Tuning a nanobody against a bacterial YlxP-like protein

The target is a bacterial YlxP-like protein: MVVGILTVKLGIPGARSLKEKRKVVRSVKDRVKAKFNASIAEVANHDLHQTATLGVSVVSADAPHADSQLQKILSLINETALVSHVSTELLNINER

The starting binder is a nanobody of 123 residues: EVQLVESGGGVVQPGGSLRLSCAASGFTIRNYVLYWYRQAAGIERELIASILLDGSASYVDSVKGRFTISRDNSENTMYLQMNSLRAEDTGLYYCAAIYWGRPYSPDWNPDYWGQGTLVTVSS

This is the structural model for those sequences.
Amino acid sequence: MVVGILTVKLGIPGARSLKEKRKVVRSVKDRVKAKFNASIAEVANHDLHQTATLGVSVVSADAPHADSQLQKILSLINETALVSHVSTELLNINER
Amino acid sequence: EVQLVESGGGVVQPGGSLRLSCAASGFTIRNYVLYWYRQAAGIERELIASILLDGSASYVDSVKGRFTISRDNSENTMYLQMNSLRAEDTGLYYCAAIYWGRPYSPDWNPDYWGQGTLVTVSS
């Protein structure tokens, strides 16, 4: 079992309030959930209105498929908001 | 030795165009997400454009429609085409790279930065 983890920092330089930021973040989360079987949440920078840090996870049988899913998710996020920083990790989880 | 080197900066009149290059050496850009930042005097360095491994790009609103980021993996180089330049585009332009397979770190720093190339838009 492989767990794919994507951490992405979004820049929202036009956001003038936390309300405007939260609208962008909600749009990103909704689009990802609509198209992918993935978990997504804001995980840092909740008090900043021009940046958001999102965490995404997927589960797959193999690492190439997990990596491909994360790349597609990132591409969708990039259509919606400015991606400033990315981090990925593929965890091979031992089972019994 | 690993480097990113920007070039193509200069002095240009408002409405003019410049093309910046960011050439990588010591590594290949193929598996990196690439960025352009700019820094005006007295202001924090700001991200203005990003380009993913598949070539998809995003921009801040202030440069959309005027600037185009691109990458050429065979030339190991990223570009920024800047059209319809304005006085507020004046600043030092940096390229940066983050490896796609890089694990999470709470300290968000690109793996590599360039030294910057100066763009001056003045009449």
């Amino acid at each position: 079992m492989v767990v794919g983890i994507l951490t992405v920092k979004l820049g929202i330089p036009g956001a003038r309030s936390l309300k405007e930021k939260r609208k962008v973040v909600r749009s990103v989360k909704d689009r990802v959930k609509a198209k992918f079987n993935a978990s997504i949440a804001e995980v840092a920078n909740h008090d900043l209105h021009q940046t958001a840090t999102l965490g995404v996870s997927v589960v797959s049988a193999d690492a190439p498929h997990a990596d491909s899913q994360l790349q597609k998710i990132l591409s969708l996020i990039n259509e919606t908001a400015l991606v400033s920083h990315v981090s990925t990790e593929l965890l091979n989880i031992n089972e019994r | 030795e690993v480097q990113l080197v920007e070039s193509g900066g200069g002095v240009v009149q408002p409405g003019g165009s410049l093309r910046l290059s960011c050439a990588a050496s010591g590594f290949t850009i193929r598996n990196y997400v690439l960025y352009w930042y700019r820094q005006a005097a007295g202001i924090e360095r700001e991200l203005i454009a990003s380009i993913l491994l598949d070539g998809s790009a995003s921009y801040v609103d202030s440069v959309k429609g005027r600037f185009t980021i691109s990458r050429d993996n065979s030339e190991n180089t990223m570009y920024l085409q800047m059209n319809s330049l304005r006085a507020e585009d004046t600043g030092l332009y940096y390229c940066a790279a983050i490896y796609w397979g890089r694990p999470y770190s709470p300290d968000w720093n690109p793996d590599y930065w360039g030294q910057g190339t100066l763009v001056t838009v003045s009449s």

Every structure and outcome here is a computational estimate, and none has been measured. Residues are numbered sequentially along each chain, without an antibody numbering scheme.

The nanobody sits across a helix and a neighbouring strand of the target. Its CDR2 loop meets the helix around target Leu74, Ser75 and Asn78, while CDR1 faces the strand at target Ser84 and Val86. CDR3 follows that strand to target Thr88, reaching the helix on one side and target Thr7 and Lys9 on the other. Each variant is made from the best design so far, called the incumbent, and compared with it.

1. Binder Leu52 rests against Leu74, Ser75 and Asn78 on the target helix. With L52F, does the binder become less sticky? Result: Yes, it is predicted to be less sticky. No reliable pose emerges, so the new contacts are unknown. A rigid aromatic ring may fit this spot less well than leucine.

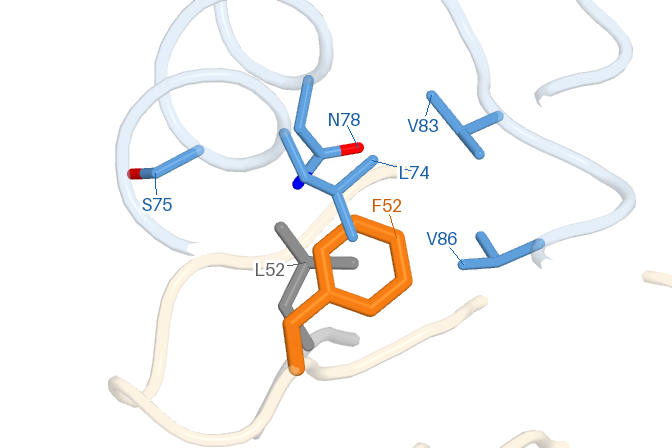
L52F beside target Leu74, Ser75 and Asn78, with the old side chain gray, the new one orange and target residues blue. Here and below, any dashes link polar atoms that lie close in one sampled model; only those that persist from model to model count as bonds in the text.

2. Binder Arg102 shares a backbone-to-backbone hydrogen bond with target Thr88. What happens to affinity when R102L is introduced? Result: Predicted affinity falls sharply, and the binder cannot be placed with confidence. Leucine could make the same backbone bond, so that contact alone does not explain the loss.

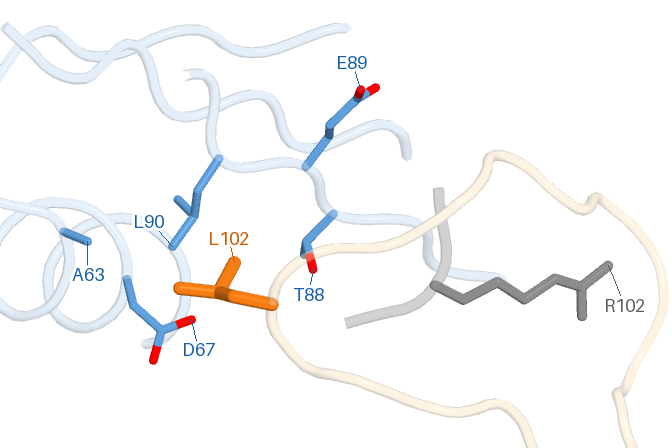
R102L laid onto the earlier design's pose, near target Asp67, Thr88 and Glu89.

3. Binder Trp100 lies against target Leu6, Asp67, Leu70, Gln71, Leu74 and Thr88, with hydrogen bonds to Asp67 and Thr88. Is W100N good or bad for binding? Result: Very bad, by prediction. The model finds no dependable pose. Small, polar asparagine probably cannot fill the largely hydrophobic space between helix and strand.

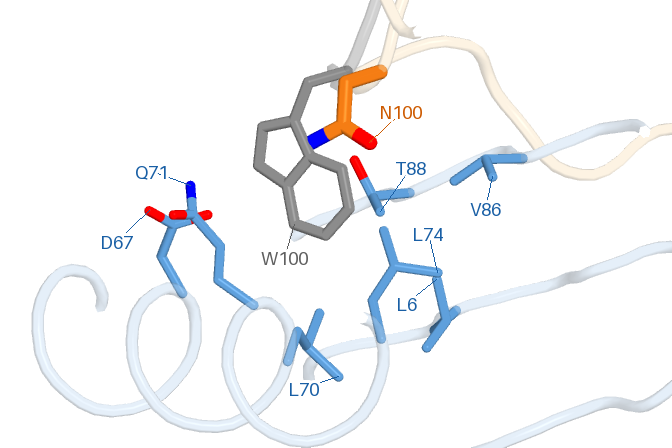
W100N among target Leu6, Asp67, Leu70, Leu74 and Thr88.

4. In CDR3, Tyr99 has no lasting target contact, and Gly101 only grazes target Thr88. How does Y99G/G101R affect the bound state? Result: The modelled bound state is stabilised, and this variant becomes the incumbent. Arg101 forms a salt bridge with target Asp67 and leans on Leu90, while Gly99 brushes target Val86. Binder Trp100 and Pro103 gain contacts with target Val86 and Glu89, respectively. Charge pairing and a more pliable loop could both help, but their contributions cannot be separated.

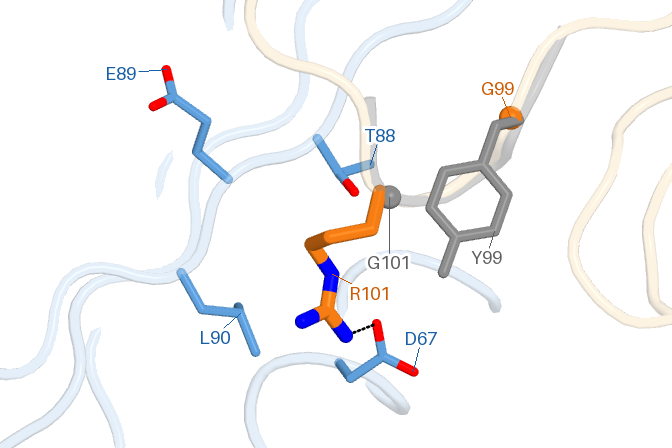
Y99G/G101R with target Asp67, Thr88, Glu89 and Leu90.

5. Binder Tyr35, in CDR1, sits against target Ser84. Does Y35F compromise recognition of the target? Result: No, predicted recognition improves greatly, and Y35F is carried forward. Phe35 keeps the same contact, while binder Trp100 loses touch with target Leu6. Since only a hydroxyl is removed, a plausible reading is that this polar group is costly to bury against the strand.

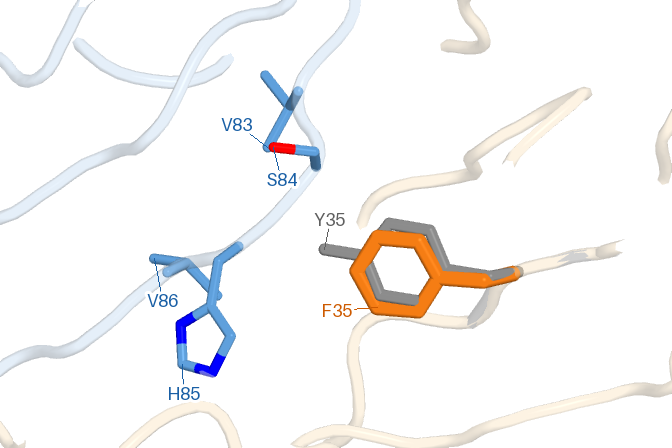
Y35F alongside target Val83, Ser84, His85 and Val86.

6. Binder Trp108 covers target Thr7, Lys9, Thr53 and His85, and its backbone hydrogen bonds to His85. Does W108Y strengthen the binder's hold? Result: No, predicted binding stays roughly where it was, so Trp108 remains. Tyrosine still meets target Lys9 and His85 and forms a hydrogen bond to Thr53, while binder Trp100 regains target Leu6. These gains may offset the smaller ring.

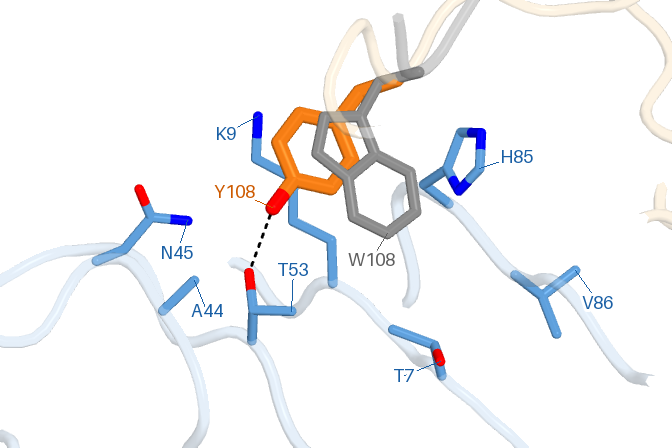
W108Y with target Thr7, Lys9, Thr53 and His85.

7. Binder Val33, in CDR1, touches target Val86. With V33W, does the binder become less sticky? Result: Yes, far less sticky in the prediction. No trustworthy pose is found. Tryptophan is probably too bulky for a space that accommodates valine.

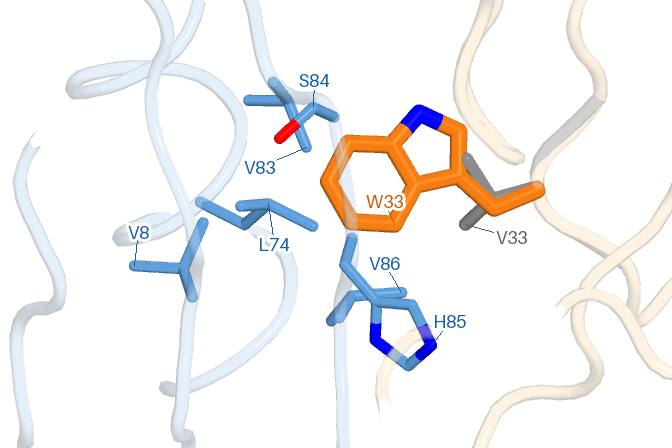
V33W superimposed on the earlier design's pose, near target Leu74, Val83 and Val86.

8. Binder Ser58 hydrogen bonds to target Asn78 and the backbone of Val83, and lies against Leu82. What happens to affinity with S58A? Result: Computed affinity holds steady, and the incumbent stays. Alanine keeps only the Leu82 contact, while binder Trp108 picks up target Val86. The serine's bonds may do little more than repay the cost of taking its hydroxyl out of water.

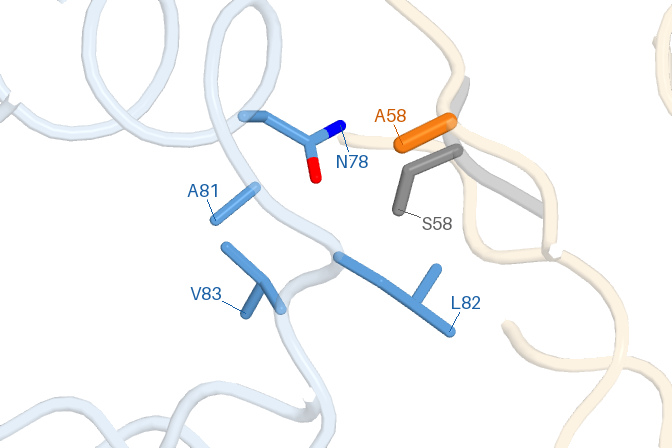
S58A beside target Asn78, Leu82 and Val83.

9. Binder Ala57 makes only glancing contact with target Asn78. Is A57G good or bad for binding? Result: Good, by prediction, and Gly57 joins the incumbent. The contact remains just as faint and does not explain the gain. Glycine allows backbone angles that alanine disfavors, which might ease the CDR2 turn.

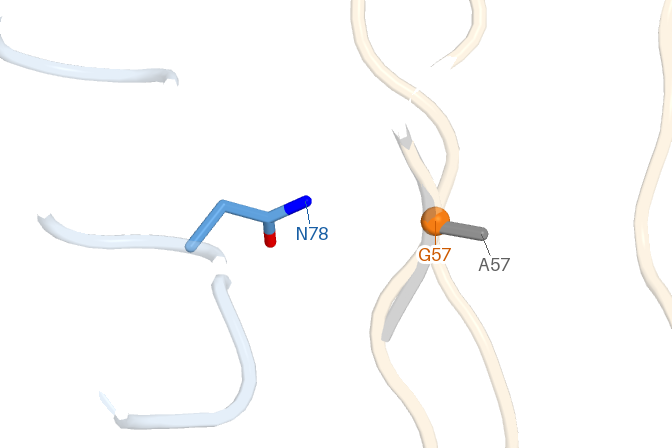
A57G next to target Asn78.

10. Binder Pro103 rests on target Glu89. How would you characterise the impact of P103G on the bound state? Result: The modelled bound state is destabilised. Glycine merely skims target Ser87, Thr88 and Glu89. Binder Arg101 loses a hydrogen bond to target Thr88, although Arg102 gains one to target His85. Proline probably supplies both contact surface and useful stiffness.

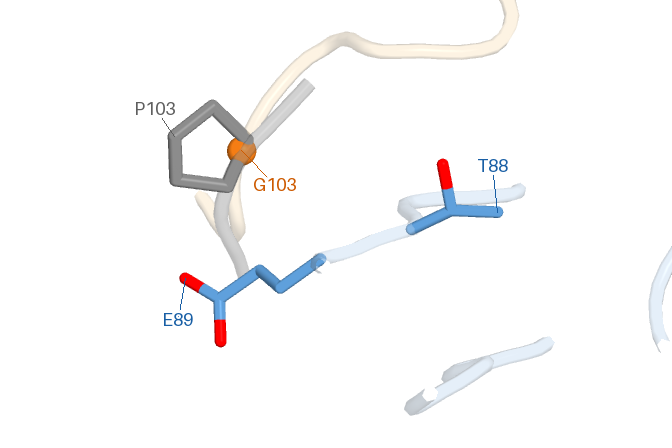
P103G with target Thr88 and Glu89.

11. Binder Tyr59 scarcely reaches target Leu82, and binder Ile98 lies against target His85. Does Y59R/I98V compromise recognition? Result: Yes, predicted recognition is compromised. Both new residues keep those contacts. Elsewhere, binder Ser58 loses its bond to the target Val83 backbone, and Trp100 gains packing against target Asp67. These shifts offer no clear explanation, and neither substitution can be blamed alone.

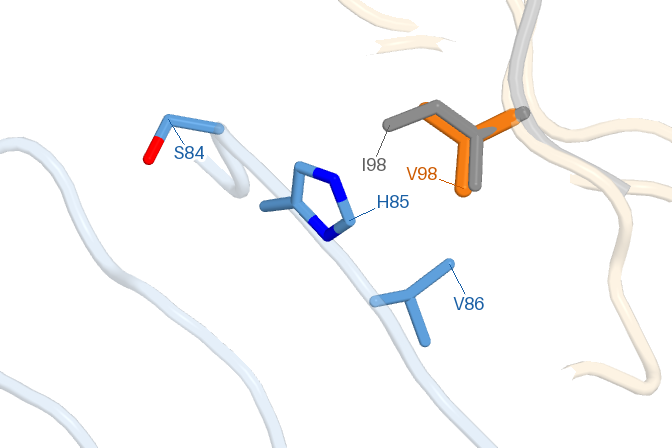
The I98V substitution beside target Ser84, His85 and Val86.

12. Binder Leu52 still contacts target Leu74, Ser75 and Asn78. Does L52K strengthen the binder's hold? Result: No, predicted binding gets much weaker, and the pose becomes uncertain. Lysine would bring a charge up against hydrophobic target Leu74. Taken with L52F, this suggests that the site needs both leucine's shape and its nonpolar character.

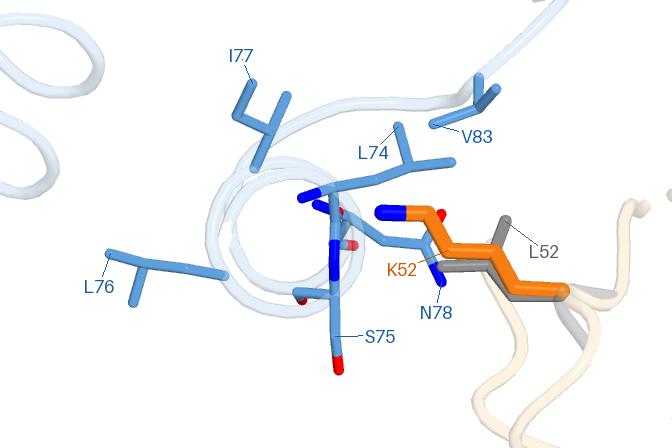
L52K laid onto the earlier design's pose, near target Leu74, Ser75 and Asn78.

13. Binder Val33 makes a nonpolar contact with target Val86. With V33N, does the binder become less sticky? Result: Yes, it is expected to be much less sticky. Asparagine only brushes target Leu74 and Val86, and binder Ser58 loses its bond to the target Val83 backbone. Asparagine is close to valine in size, so polarity seems to matter here as well as the bulk tested by V33W.

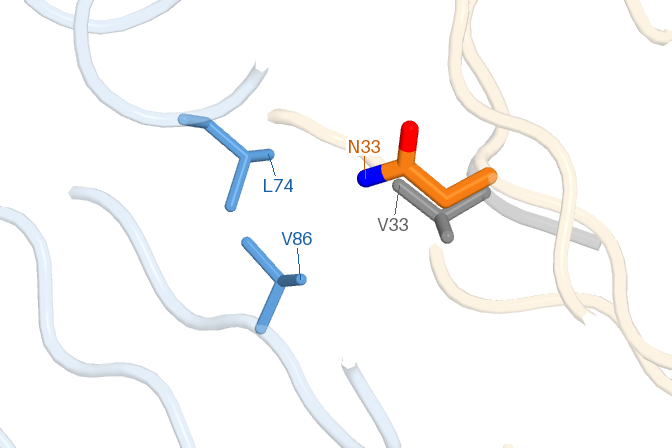
V33N with target Leu74 and Val86.

14. Binder Ser56 hydrogen bonds through its backbone to target Asn78. What happens to affinity when S56D is introduced? Result: Predicted affinity falls steeply. That bond survives, but binder Ser58, Arg101 and Tyr104 lose hydrogen bonds to target Val83, Thr88 and Ser87, respectively. A second negative charge near binder Asp54 may disturb CDR2 and shift how the whole nanobody sits.

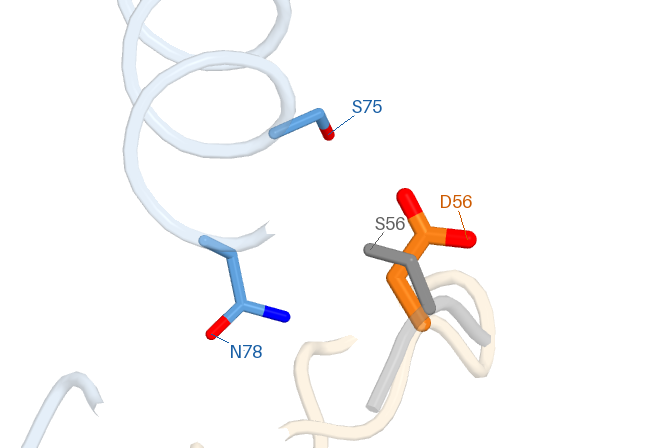
S56D beside target Ser75 and Asn78.

15. Binder Asn109, in CDR3, lightly touches target His85. Is N109G good or bad for binding? Result: Good, as computed, and this variant becomes the incumbent. Gly109 remains at the fringe, but other contacts rearrange. Binder Arg102 gains a hydrogen bond to the target Val86 backbone, and Trp108 spreads onto target Val8 and Val86. Binder Val33 and Ile98 lose their respective contacts with target Val86 and His85. Glycine may let CDR3 settle more comfortably along the strand.

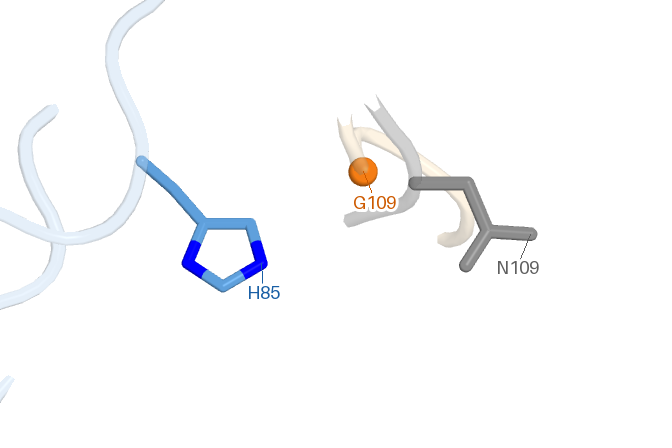
N109G next to target His85.

16. Binder Tyr104 lies over target Thr7 and Ser87, with a hydrogen bond from its backbone to Ser87. How does Y104I affect the bound state? Result: Its predicted stability is essentially unaltered, and Tyr104 stays. Isoleucine makes the same contacts, while binder Trp100 gains packing against target Asp67 and Arg101 loses its bond to target Thr88. An aromatic ring appears unnecessary here.

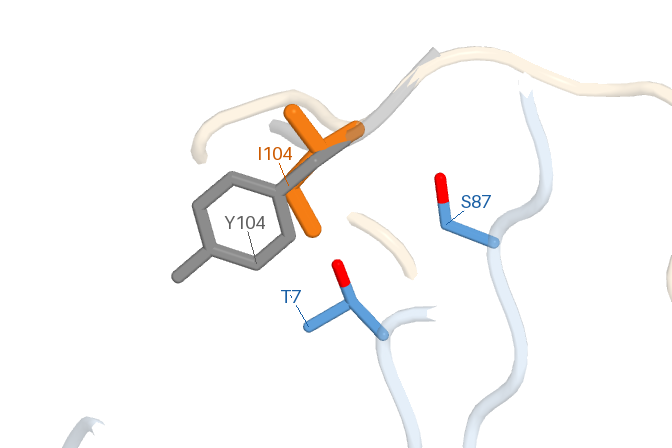
Y104I with target Thr7 and Ser87.

17. Binder Ile98 now sits against target Val86. Does I98W compromise recognition? Result: Yes, modelled recognition suffers. Tryptophan contacts target His85 and Val86 and hydrogen bonds to the Val86 backbone. However, binder Arg102 loses its own bond to that backbone, and Trp108 comes away from target Thr53 and Ser87. The larger ring seems to make its contacts at its neighbours' expense.

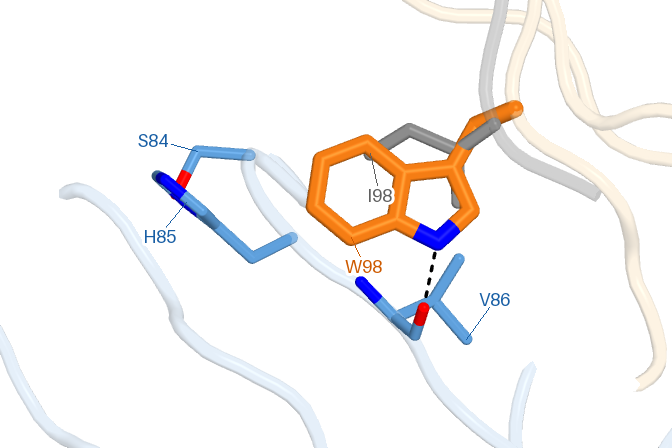
I98W alongside target Ser84, His85 and Val86.

18. Binder Gly109 just grazes target His85. Does G109K strengthen the binder's hold? Result: No, predicted binding gets weaker. Lysine finds no stable partner on the target. Binder Val33, Ile98 and Trp100 regain packing against target Val86, His85 and Asp67, respectively, but Arg102 loses its bond to the target Val86 backbone. This resembles the arrangement with Asn109, suggesting that glycine helps through loop shape.

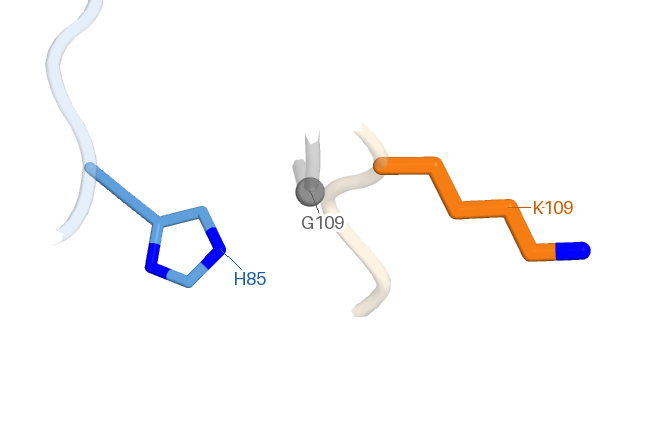
G109K next to target His85.

19. Binder Phe35 rests against target Ser84. With F35Y, does the binder become less sticky? Result: Yes, it is predicted to be far less sticky. The restored hydroxyl hydrogen bonds to the target Ser84 backbone, while binder Ser50 loses its bond to the target Val83 backbone. In agreement with Y35F, the hydroxyl appears to cost more than its bond returns.

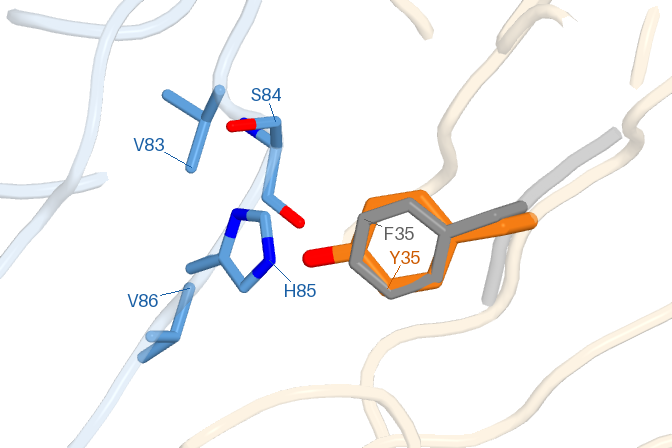
F35Y alongside target Val83, Ser84, His85 and Val86.

The best design overall is variant 15, which carries Y35F/A57G/Y99G/G101R/N109G. It is predicted to bind far better than the starting design, and its interface is modelled with confidence.

Its sequence is: EVQLVESGGGVVQPGGSLRLSCAASGFTIRNYVLFWYRQAAGIERELIASILLDGSGSYVDSVKGRFTISRDNSENTMYLQMNSLRAEDTGLYYCAAIGWRRPYSPDWGPDYWGQGTLVTVSS

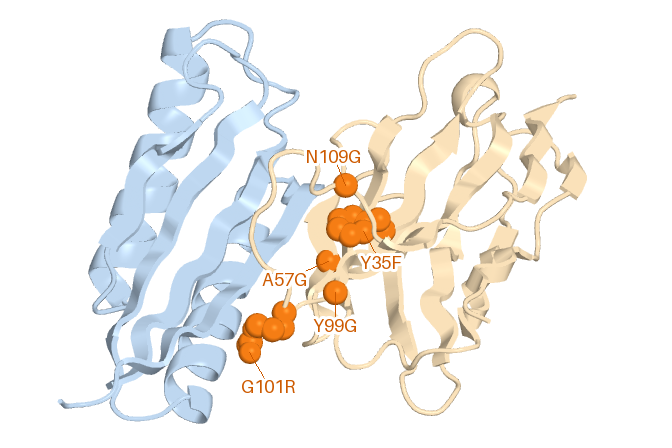
The final complex, with the target pale blue, the binder pale orange and side chains that differ from the start shown as orange spheres.

What does this target want from a binder? The predictions favor a large aromatic anchor, binder Trp100, between the target's helix and strand, followed by Arg102 and a rigid Pro103 along the strand. They also favor binder Arg101 opposite target Asp67, though it is tested only together with Gly99. Closely fitting nonpolar side chains are preferred nearby: binder Leu52 on the helix, Phe35 over target Ser84, and Ile98 and Val33 near target Val86, even though Val33 no longer makes that contact in the final model.

Glycine is favored at binder positions 57 and 109, which scarcely touch the target and probably act through loop shape. There is some latitude elsewhere in the binder, with alanine tolerated at 58, isoleucine at 104 and tyrosine at 108.

The predictions argue against extra bulk at binder positions 33, 52 and 98, asparagine at 33 or 100, lysine at 52 or 109, aspartate at 56, leucine at 102 and glycine at 103. They also strongly disfavor a hydroxyl on the ring at 35, even when it finds a hydrogen bond.